# Nanobody design against a RelE/ParE family toxin from Bacteroidota

The binder covered a mostly helical face of the target, with a short stretch of strand at its edge. The face was mixed in character: a greasy strip ran between acidic side chains, with a few basic ones among them. The target was a type II toxin-antitoxin system toxin of the RelE/ParE family, possibly a single domain of it. The binder was a nanobody of 115 residues, numbered sequentially along the chain shown.

Target sequence: MELKFTQYAIAHLVETVELTFSGATMKKREEVMDRVLEATRRLLEWPNAGQVETWMEGREHIYRRLVVGNFKVIYRVDGETIYITDIFDARQNPGRMKG

Starting binder sequence: QVQLQESGGGLVQAGGSLRLSCAASGSIASLYYITWYRQAPGKQREWVATMLFNGIKFYASSVEGRFTLSRDNAKNTVYLQMNSLKPEDTAVYYCNLFSSFKSYWGQGTQVTVSS

The two are predicted to dock like this:
Amino acid sequence: MELKFTQYAIAHLVETVELTFSGATMKKREEVMDRVLEATRRLLEWPNAGQVETWMEGREHIYRRLVVGNFKVIYRVDGETIYITDIFDARQNPGRMKG
Amino acid sequence: QVQLQESGGGLVQAGGSLRLSCAASGSIASLYYITWYRQAPGKQREWVATMLFNGIKFYASSVEGRFTLSRDNAKNTVYLQMNSLKPEDTAVYYCNLFSSFKSYWGQGTQVTVSS
């Protein structure tokens, strides 16, 4: 199993951490980012651990979500590869998800 | 205010190597990441690789295993080591810095891989 991130997912993670933790130290922002990224690595062992994401029903691929604190990680499994397609604050509108 | 300058491009034969540099000047105030993009004539800009502030690196499938990111903190520079180059890697390569909800672009450096 391989884990790959879209550029959009990486950008959105950084932007969300900057926004949500704007008053926190750099160390705290790094810790939050590391926690989210480490949680995504567990998908290499359990690729179907996330729940099916119903907002994306009818897409070419089945998308799943993994919840890490307030963050929602959107991904799909395609053969031997897990594609992380979005990462955002779960308090945000679900319509901001990208597949 | 941040300014970026790419360098290290040039003409190389297929199978060869180049190292691109992205040097940042000015103040980088907070959490950031550096991204390399490339654009061949008549094509859309393509994501190549990203390095986060904490040193975590991501690569596009087309370059993974051939390209390697590194950083020299003393020089405020990120490098893209490009090995096993193919004609398909021919493009203008741009670095982009994202920090504090601002995006900064370099002017680009030409990479040409001959067959």

On the target, the nonpolar part of the site comprised Phe5, Ile10, Ala11, Val14, Leu19, Met26, Met33 and Leu37. Around it lay the acidic Glu15, Glu18, Glu30, Asp34 and Glu38, and the basic Lys4, Arg29 and Arg41. All the structures and all the binding outcomes described here came out of a model; none was measured in a laboratory. Each design altered the best one so far, called the reference. The first reference was the starting binder, for which the model gave no reliable placement on the target.

## 1. Leu52 to Glu and Asn54 to Ser

Both substitutions sat in CDR2 of the binder. Leu52 was nonpolar and Asn54 polar, but without a trustworthy pose neither could be assigned a contact. The design scored below the reference, so the starting binder was kept. The new pose was no more reliable, and the contacts could not explain the predicted loss. Placing a negative charge near a partly acidic surface may not have helped.

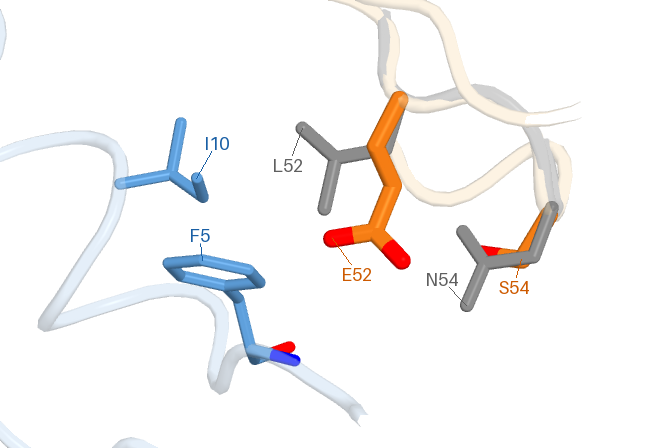
Leu52 to Glu and Asn54 to Ser, with target residues Phe5 and Ile10; the old side chains are gray, the new ones orange and the target's residues blue, and the old binder is laid onto the new pose. The close-ups each come from a single predicted structure, whose polar contacts are dashed; only those that persist from model to model count as bonds in the text.

## 2. Ile56 to Trp and Ser99 to Gly

Ile56 was in CDR2 and Ser99 in CDR3, and again neither had a contact that could be trusted. The pair was predicted to be beneficial, and both substitutions were carried into a new reference. The model now placed the binder with confidence. Trp56 hydrogen-bonded to the target's Asp34 and packed against Leu37, Glu38 and Arg41, while Gly99 only grazed Glu18. A broad aromatic side chain that can also hydrogen-bond plausibly suited this mixed patch, though the two changes were not tested apart.

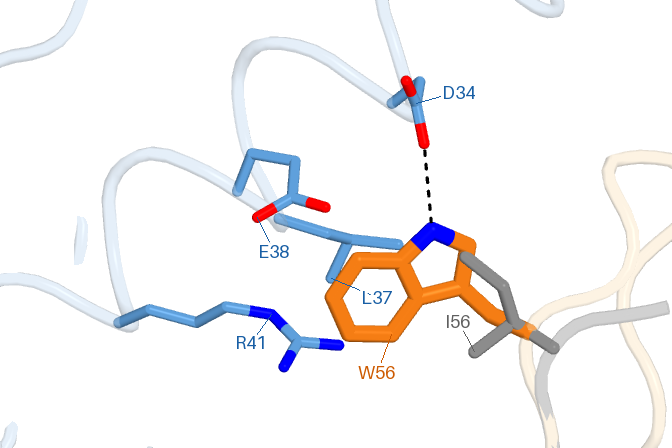
Ile56 to Trp, with target residues Asp34, Leu37, Glu38 and Arg41.

## 3. Tyr33 to Phe and Leu52 to Asp

In the reference, Tyr33 of CDR1 rested on the target's Val14. Leu52 of CDR2 lightly contacted Ile10, Val14 and Leu37. The double substitution was predicted to bind far worse and was dropped. The model no longer found a dependable pose, so there were no new contacts to compare. A likely contributor was the charge of Asp52, which would be poorly placed beside three nonpolar target residues. The part played by Phe33 could not be separated.

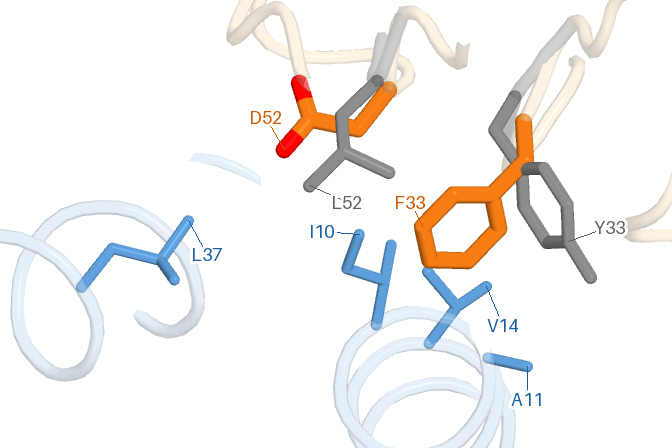
Tyr33 to Phe and Leu52 to Asp, laid onto the earlier design's pose, with target residues Ile10, Ala11, Val14 and Leu37.

## 4. Trp56 to Arg and Phe101 to Tyr

Trp56 held its hydrogen bond to Asp34 and its packing against Leu37, Glu38 and Arg41. Phe101, in CDR3, packed against the target's Glu15, Glu18 and Leu19. By the score this design was inferior, and the reference stood. Arg56 formed a salt bridge with Asp34 and still lay against Leu37, but its contacts with Glu38 and Arg41 were gone. Tyr101 kept only light contact with its three former neighbours. Elsewhere, Tyr33 gained packing on Ala11 and Phe98 on Glu15. The new salt bridge apparently did not make up for the aromatic packing that was lost.

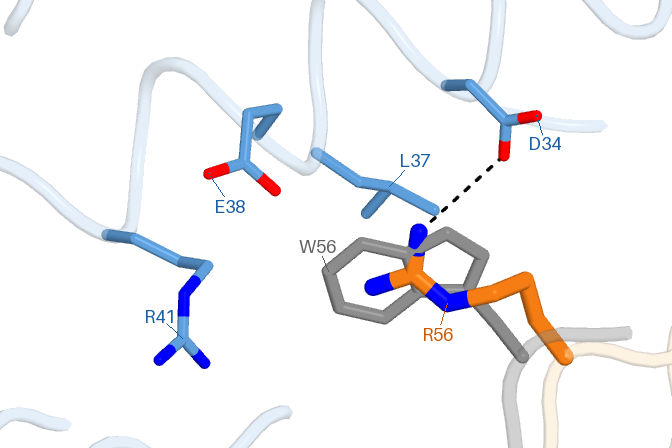
Trp56 to Arg, with target residues Asp34, Leu37, Glu38 and Arg41.

## 5. Leu52 to Phe and Phe58 to Trp

Both positions were in CDR2. Leu52 made light contact with Ile10, Val14 and Leu37, and Phe58 packed against the target's Phe5, Ile10 and Leu37. The predicted loss was large, and neither substitution was kept. Confidence in the pose disappeared, leaving no contacts to read. Since both new side chains were nonpolar but bigger, crowding is a reasonable suspicion; which of them mattered more is unknown.

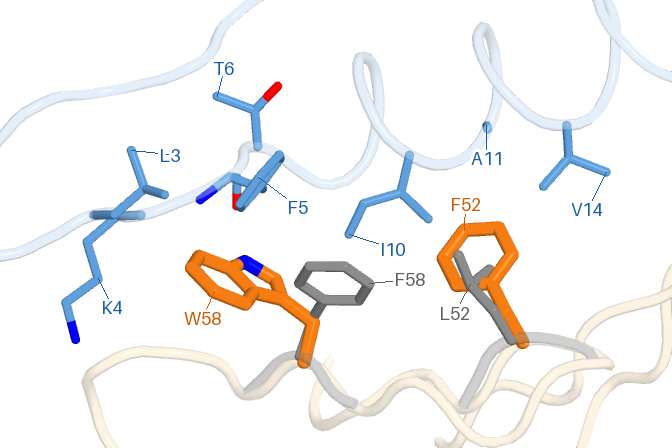
Leu52 to Phe and Phe58 to Trp, laid onto the earlier design's pose, with target residues Leu3, Lys4, Phe5, Thr6, Ile10, Ala11 and Val14.

## 6. Tyr32 to His

This single substitution was in CDR1, where Tyr32 had no lasting contact with the target. The design scored above the reference and replaced it, carrying His32 forward. His32 packed against the target's Met26, and Phe98 in CDR3 gained packing on Glu15. One possible reason is that a smaller, more polar side chain fitted better at this edge of the site than the bulky tyrosine.

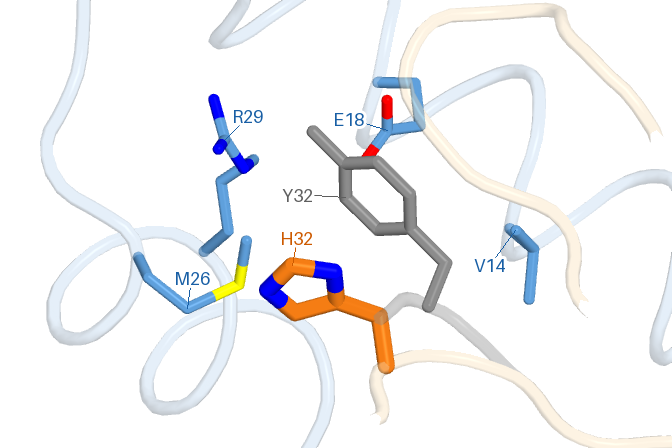
Tyr32 to His, with target residues Val14, Glu18, Met26 and Arg29.

## 7. Tyr33 to Leu and Phe101 to Val

Tyr33 now packed against Val14, Glu18 and Met33 of the target and hydrogen-bonded to Glu18. Phe101 packed against Glu18 and Leu19. The pair was predicted to be strongly deleterious, and the reference did not change. Leu33 kept only the packing on Val14, and Val101 had no stable contact. Phe98 shifted from Glu15 to Ala11, and the hydrogen bond from the backbone of Ser100 to Glu18 was lost. Aliphatic side chains probably could not replace the broad aromatic surface, and leucine also lacked the hydroxyl of tyrosine.

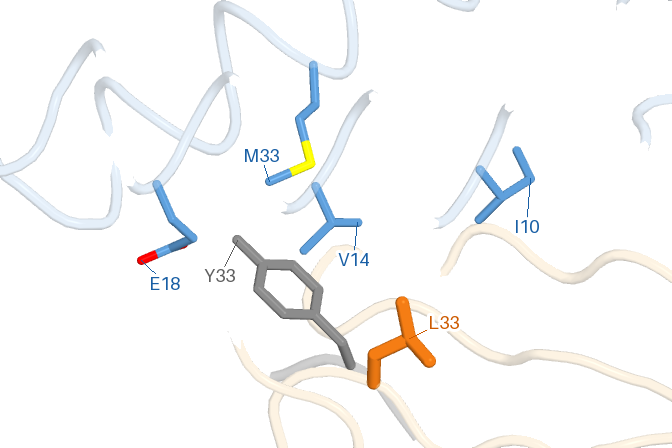
Tyr33 to Leu, with target residues Ile10, Val14, Glu18 and Met33.

## 8. Phe98 to Tyr and Ser100 to Glu

Both residues were in CDR3. Phe98 packed against the target's Val14 and Glu15, while Ser100 reached Glu18 through a backbone hydrogen bond. The design was superior by the score, and both substitutions entered the reference. Tyr98 made only light contact with Glu15 and Glu18, and Glu100 kept the backbone hydrogen bond. These contacts were no richer than before, so they did not account for the predicted gain.

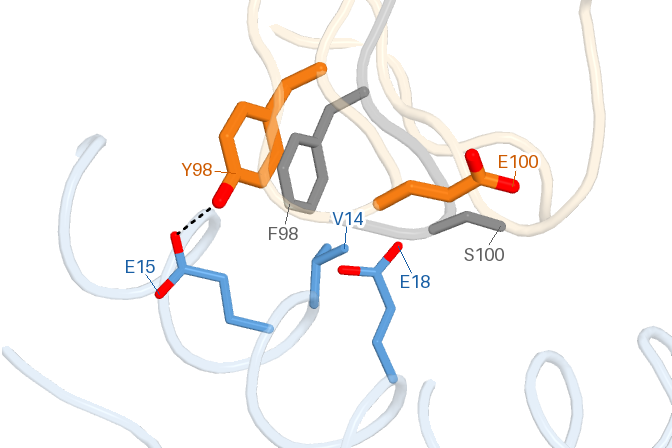
Phe98 to Tyr and Ser100 to Glu, with target residues Val14, Glu15 and Glu18.

## 9. Trp56 to Tyr and Phe58 to Met

Trp56 still bonded to Asp34 and packed against Leu37, Glu38 and Arg41. Phe58 still filled the space beside Phe5, Ile10 and Leu37. Together the two substitutions were predicted to bind far worse, and they were discarded. The pose became unreliable. Tyrosine is smaller than tryptophan and methionine is not aromatic, so lost aromatic surface is the likeliest common thread, without showing which position did the harm.

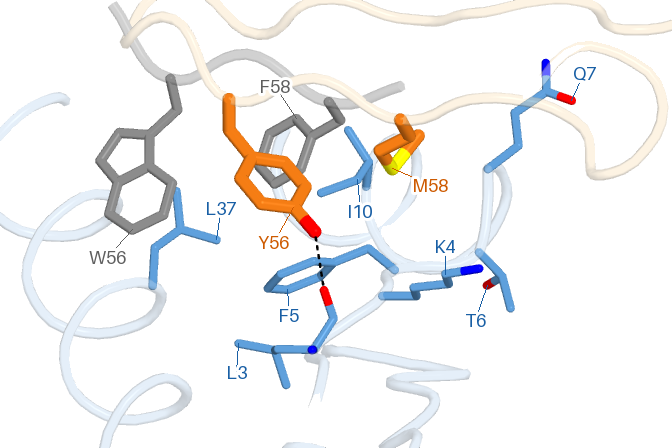
Trp56 to Tyr and Phe58 to Met, with target residues Leu3, Lys4, Phe5, Thr6, Gln7, Ile10 and Leu37.

## 10. Ser30 to Asn and His32 to Ser

In CDR1, Ser30 brushed the target's Met26, while His32 in the updated reference had no steady contact. The pair earned a predicted gain and became part of the reference. Asn30 touched Met26 as lightly as Ser30 had, and Ser32 made slight contact with Val14, Glu18 and Met26. Small polar side chains seemed to be well tolerated here, but the contacts were too weak to explain the result firmly or to divide the credit.

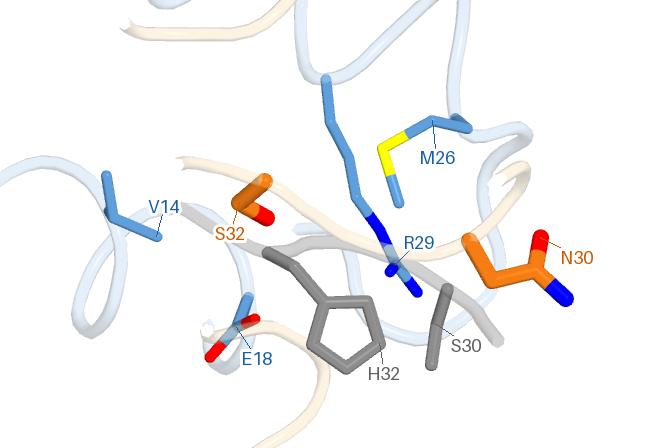
Ser30 to Asn and His32 to Ser, with target residues Val14, Glu18, Met26 and Arg29.

## 11. Leu31 to Phe and Glu100 to Arg

Leu31, in CDR1, touched Met26 lightly. Glu100, in CDR3, now made a salt bridge with the target's Arg29 as well as its backbone hydrogen bond to Glu18. The combination was predicted to be neutral, and the reference was left as it was. Phe31 contacted Met26 no more than Leu31 had. Arg100 lost both of the earlier bonds and only skimmed Glu18. Attraction between Arg100 and the acidic Glu18 may have offset part of that loss.

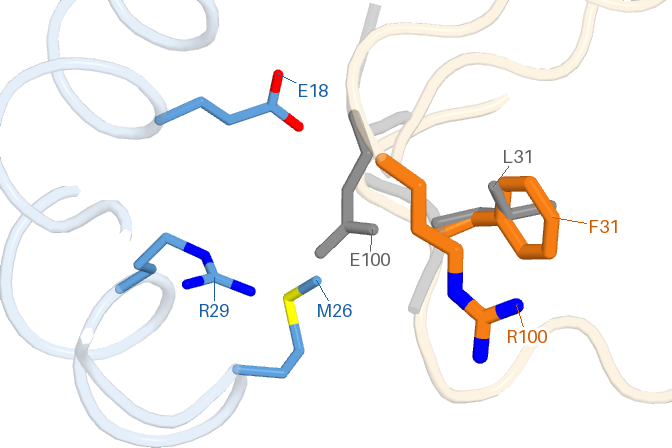
Leu31 to Phe and Glu100 to Arg, with target residues Glu18, Met26 and Arg29.

## 12. Tyr33 to Val and Phe58 to Leu

Tyr33 packed against Val14, and Phe58 against Phe5, Ile10 and Leu37. This design scored far below the reference and was not adopted. No dependable pose remained. Both replacements were nonpolar but smaller and not aromatic, which suggests that greasiness alone was not enough at one or both positions.

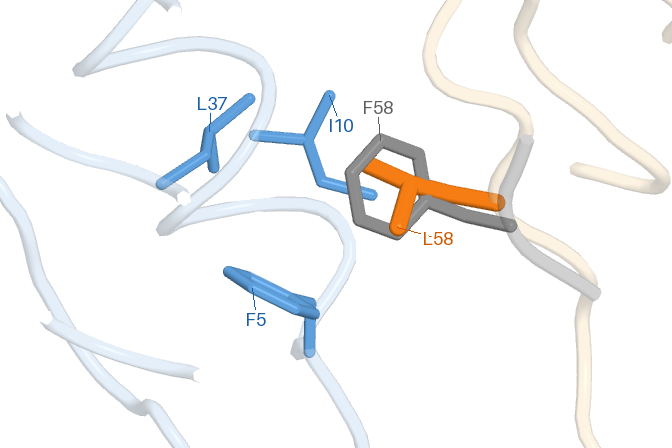
Phe58 to Leu, with target residues Phe5, Ile10 and Leu37.

## 13. Phe101 to Pro

Here only Phe101 changed; it had packed against Glu18 and Leu19 of the target. The substitution was predicted to be severely deleterious, and Phe101 was retained. Pro101 made no stable contact. Three hydrogen bonds also vanished: from the side chain of Asn54 to the backbone of Glu30, from Tyr98 to Glu18, and from the backbone of Glu100 to Glu18. Phe53 gained packing on Glu30. With no second substitution to blame, the loss can be traced to this position, probably through the missing aromatic ring and a disturbed CDR3.

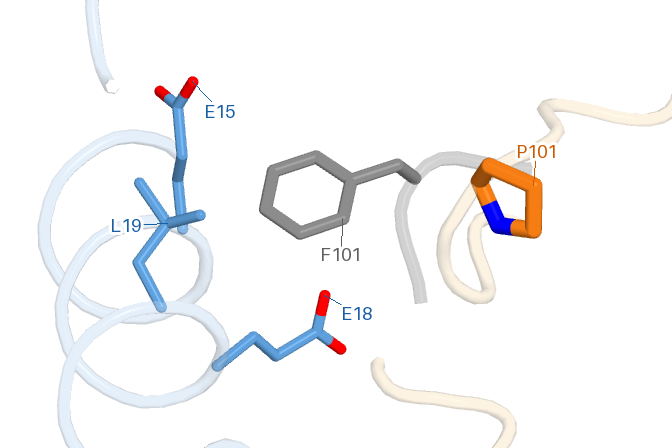
Phe101 to Pro, with target residues Glu15, Glu18 and Leu19.

## 14. Tyr33 to Phe and Phe58 to His

The old contacts were Tyr33 with Val14, and Phe58 with Phe5, Ile10 and Leu37. The model predicted much worse binding, and the reference was unchanged. Once more the pose could not be trusted. Histidine is more polar than phenylalanine and so probably suited the nonpolar pocket poorly, while Phe33 lacked the tyrosine hydroxyl; their shares remain unresolved.

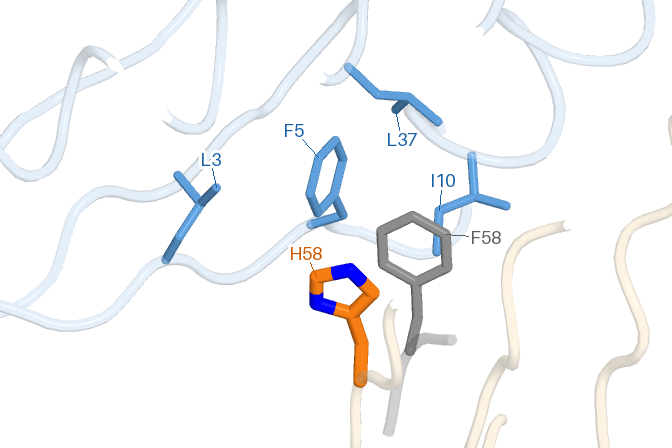
Phe58 to His, with target residues Leu3, Phe5, Ile10 and Leu37.

## 15. Tyr33 to Ser and Phe58 to Tyr

The same two positions changed again, starting from the same contacts. The predicted loss was large, and neither substitution was kept. Ser33 had only a faint contact with Val14, whereas Tyr58 still packed against Phe5, Ile10 and Leu37. Phe53 gained packing on Met26 and Glu30. Asn54 exchanged its bond to the backbone of Glu30 for one to Asp34, and Tyr98 lost its bond to Glu18. Because Tyr58 kept its neighbours, the small Ser33 is the likelier culprit, though this was not isolated.

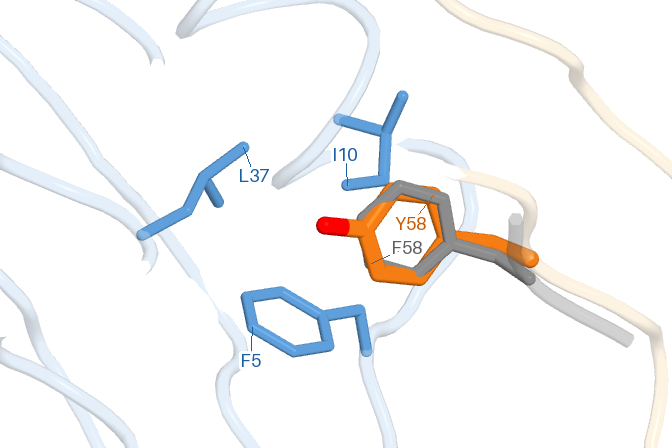
Phe58 to Tyr, with target residues Phe5, Ile10 and Leu37.

## 16. Gly99 to Tyr and Glu100 to Asp

In CDR3, Gly99 grazed Glu18, and Glu100 paired with Arg29 while its backbone bonded to Glu18. The design was predicted to bind worse than the reference. Tyr99 packed against Met26, but Asp100 kept only slight contact with Glu18. Phe53 gained packing on Glu30, while Asn54 lost its bond to the backbone of Glu30 and Tyr98 its bond to Glu18. The shorter side chain of aspartate may explain the lost salt bridge.

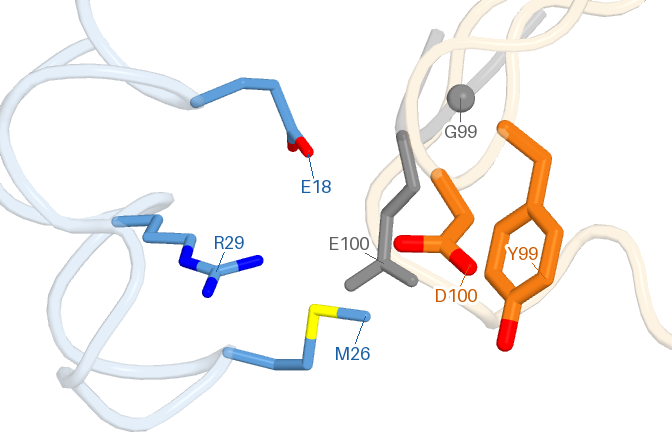
Gly99 to Tyr and Glu100 to Asp, with target residues Glu18, Met26 and Arg29.

## The best design overall

The best design was the one from section 10. It differed from the starting binder by Ser30 to Asn, Tyr32 to Ser, Ile56 to Trp, Phe98 to Tyr, Ser99 to Gly and Ser100 to Glu. It scored far above the start, with a confident modelled interface.

Final binder sequence: QVQLQESGGGLVQAGGSLRLSCAASGSIANLSYITWYRQAPGKQREWVATMLFNGWKFYASSVEGRFTLSRDNAKNTVYLQMNSLKPEDTAVYYCNLYGEFKSYWGQGTQVTVSS

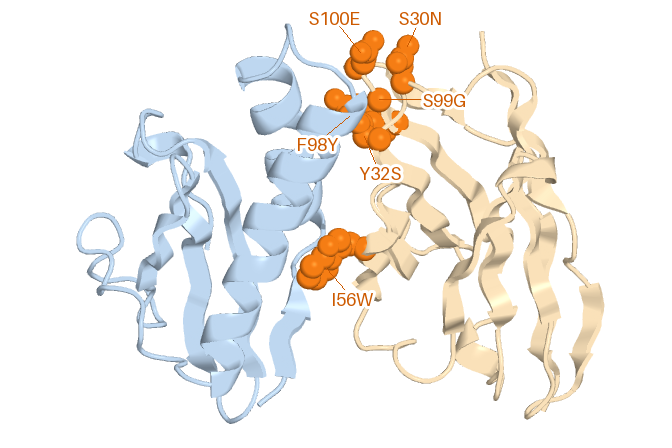
The whole final complex, with the target pale blue, the binder pale orange and the side chains that differ from the start shown as orange spheres.

## What this target wants from a binder

The predictions favored an aromatic core. Phe101 had the clearest support, since proline alone was severely harmful there; tyrosine and valine also lost, each alongside another change. Tyr33 and Phe58 were never bettered, although every test of them was paired. At position 33, both the ring and the hydroxyl seemed useful. At position 58, a nonpolar aromatic of phenylalanine's size looked safest beside Phe5, Ile10 and Leu37. Trp56 joined Asp34 to the neighbouring Leu37, Glu38 and Arg41, and neither arginine nor tyrosine matched it in paired tests.

Polar contacts worked around that core. Glu100 suited Arg29, Asn54 reached the backbone of Glu30, and Tyr98 bonded to Glu18. Framework residues Tyr37 and Trp47 met Gln7, and Glu64 paired with Lys4, but these three were never varied. At position 32, small polar residues were favored over tyrosine.

The predictions advise against shrinking the core aromatics, putting charge at position 52 beside the nonpolar strip, or trading aromatic packing for a single salt bridge. Leu52 is best left alone, as larger and charged replacements all came with losses, though never by themselves.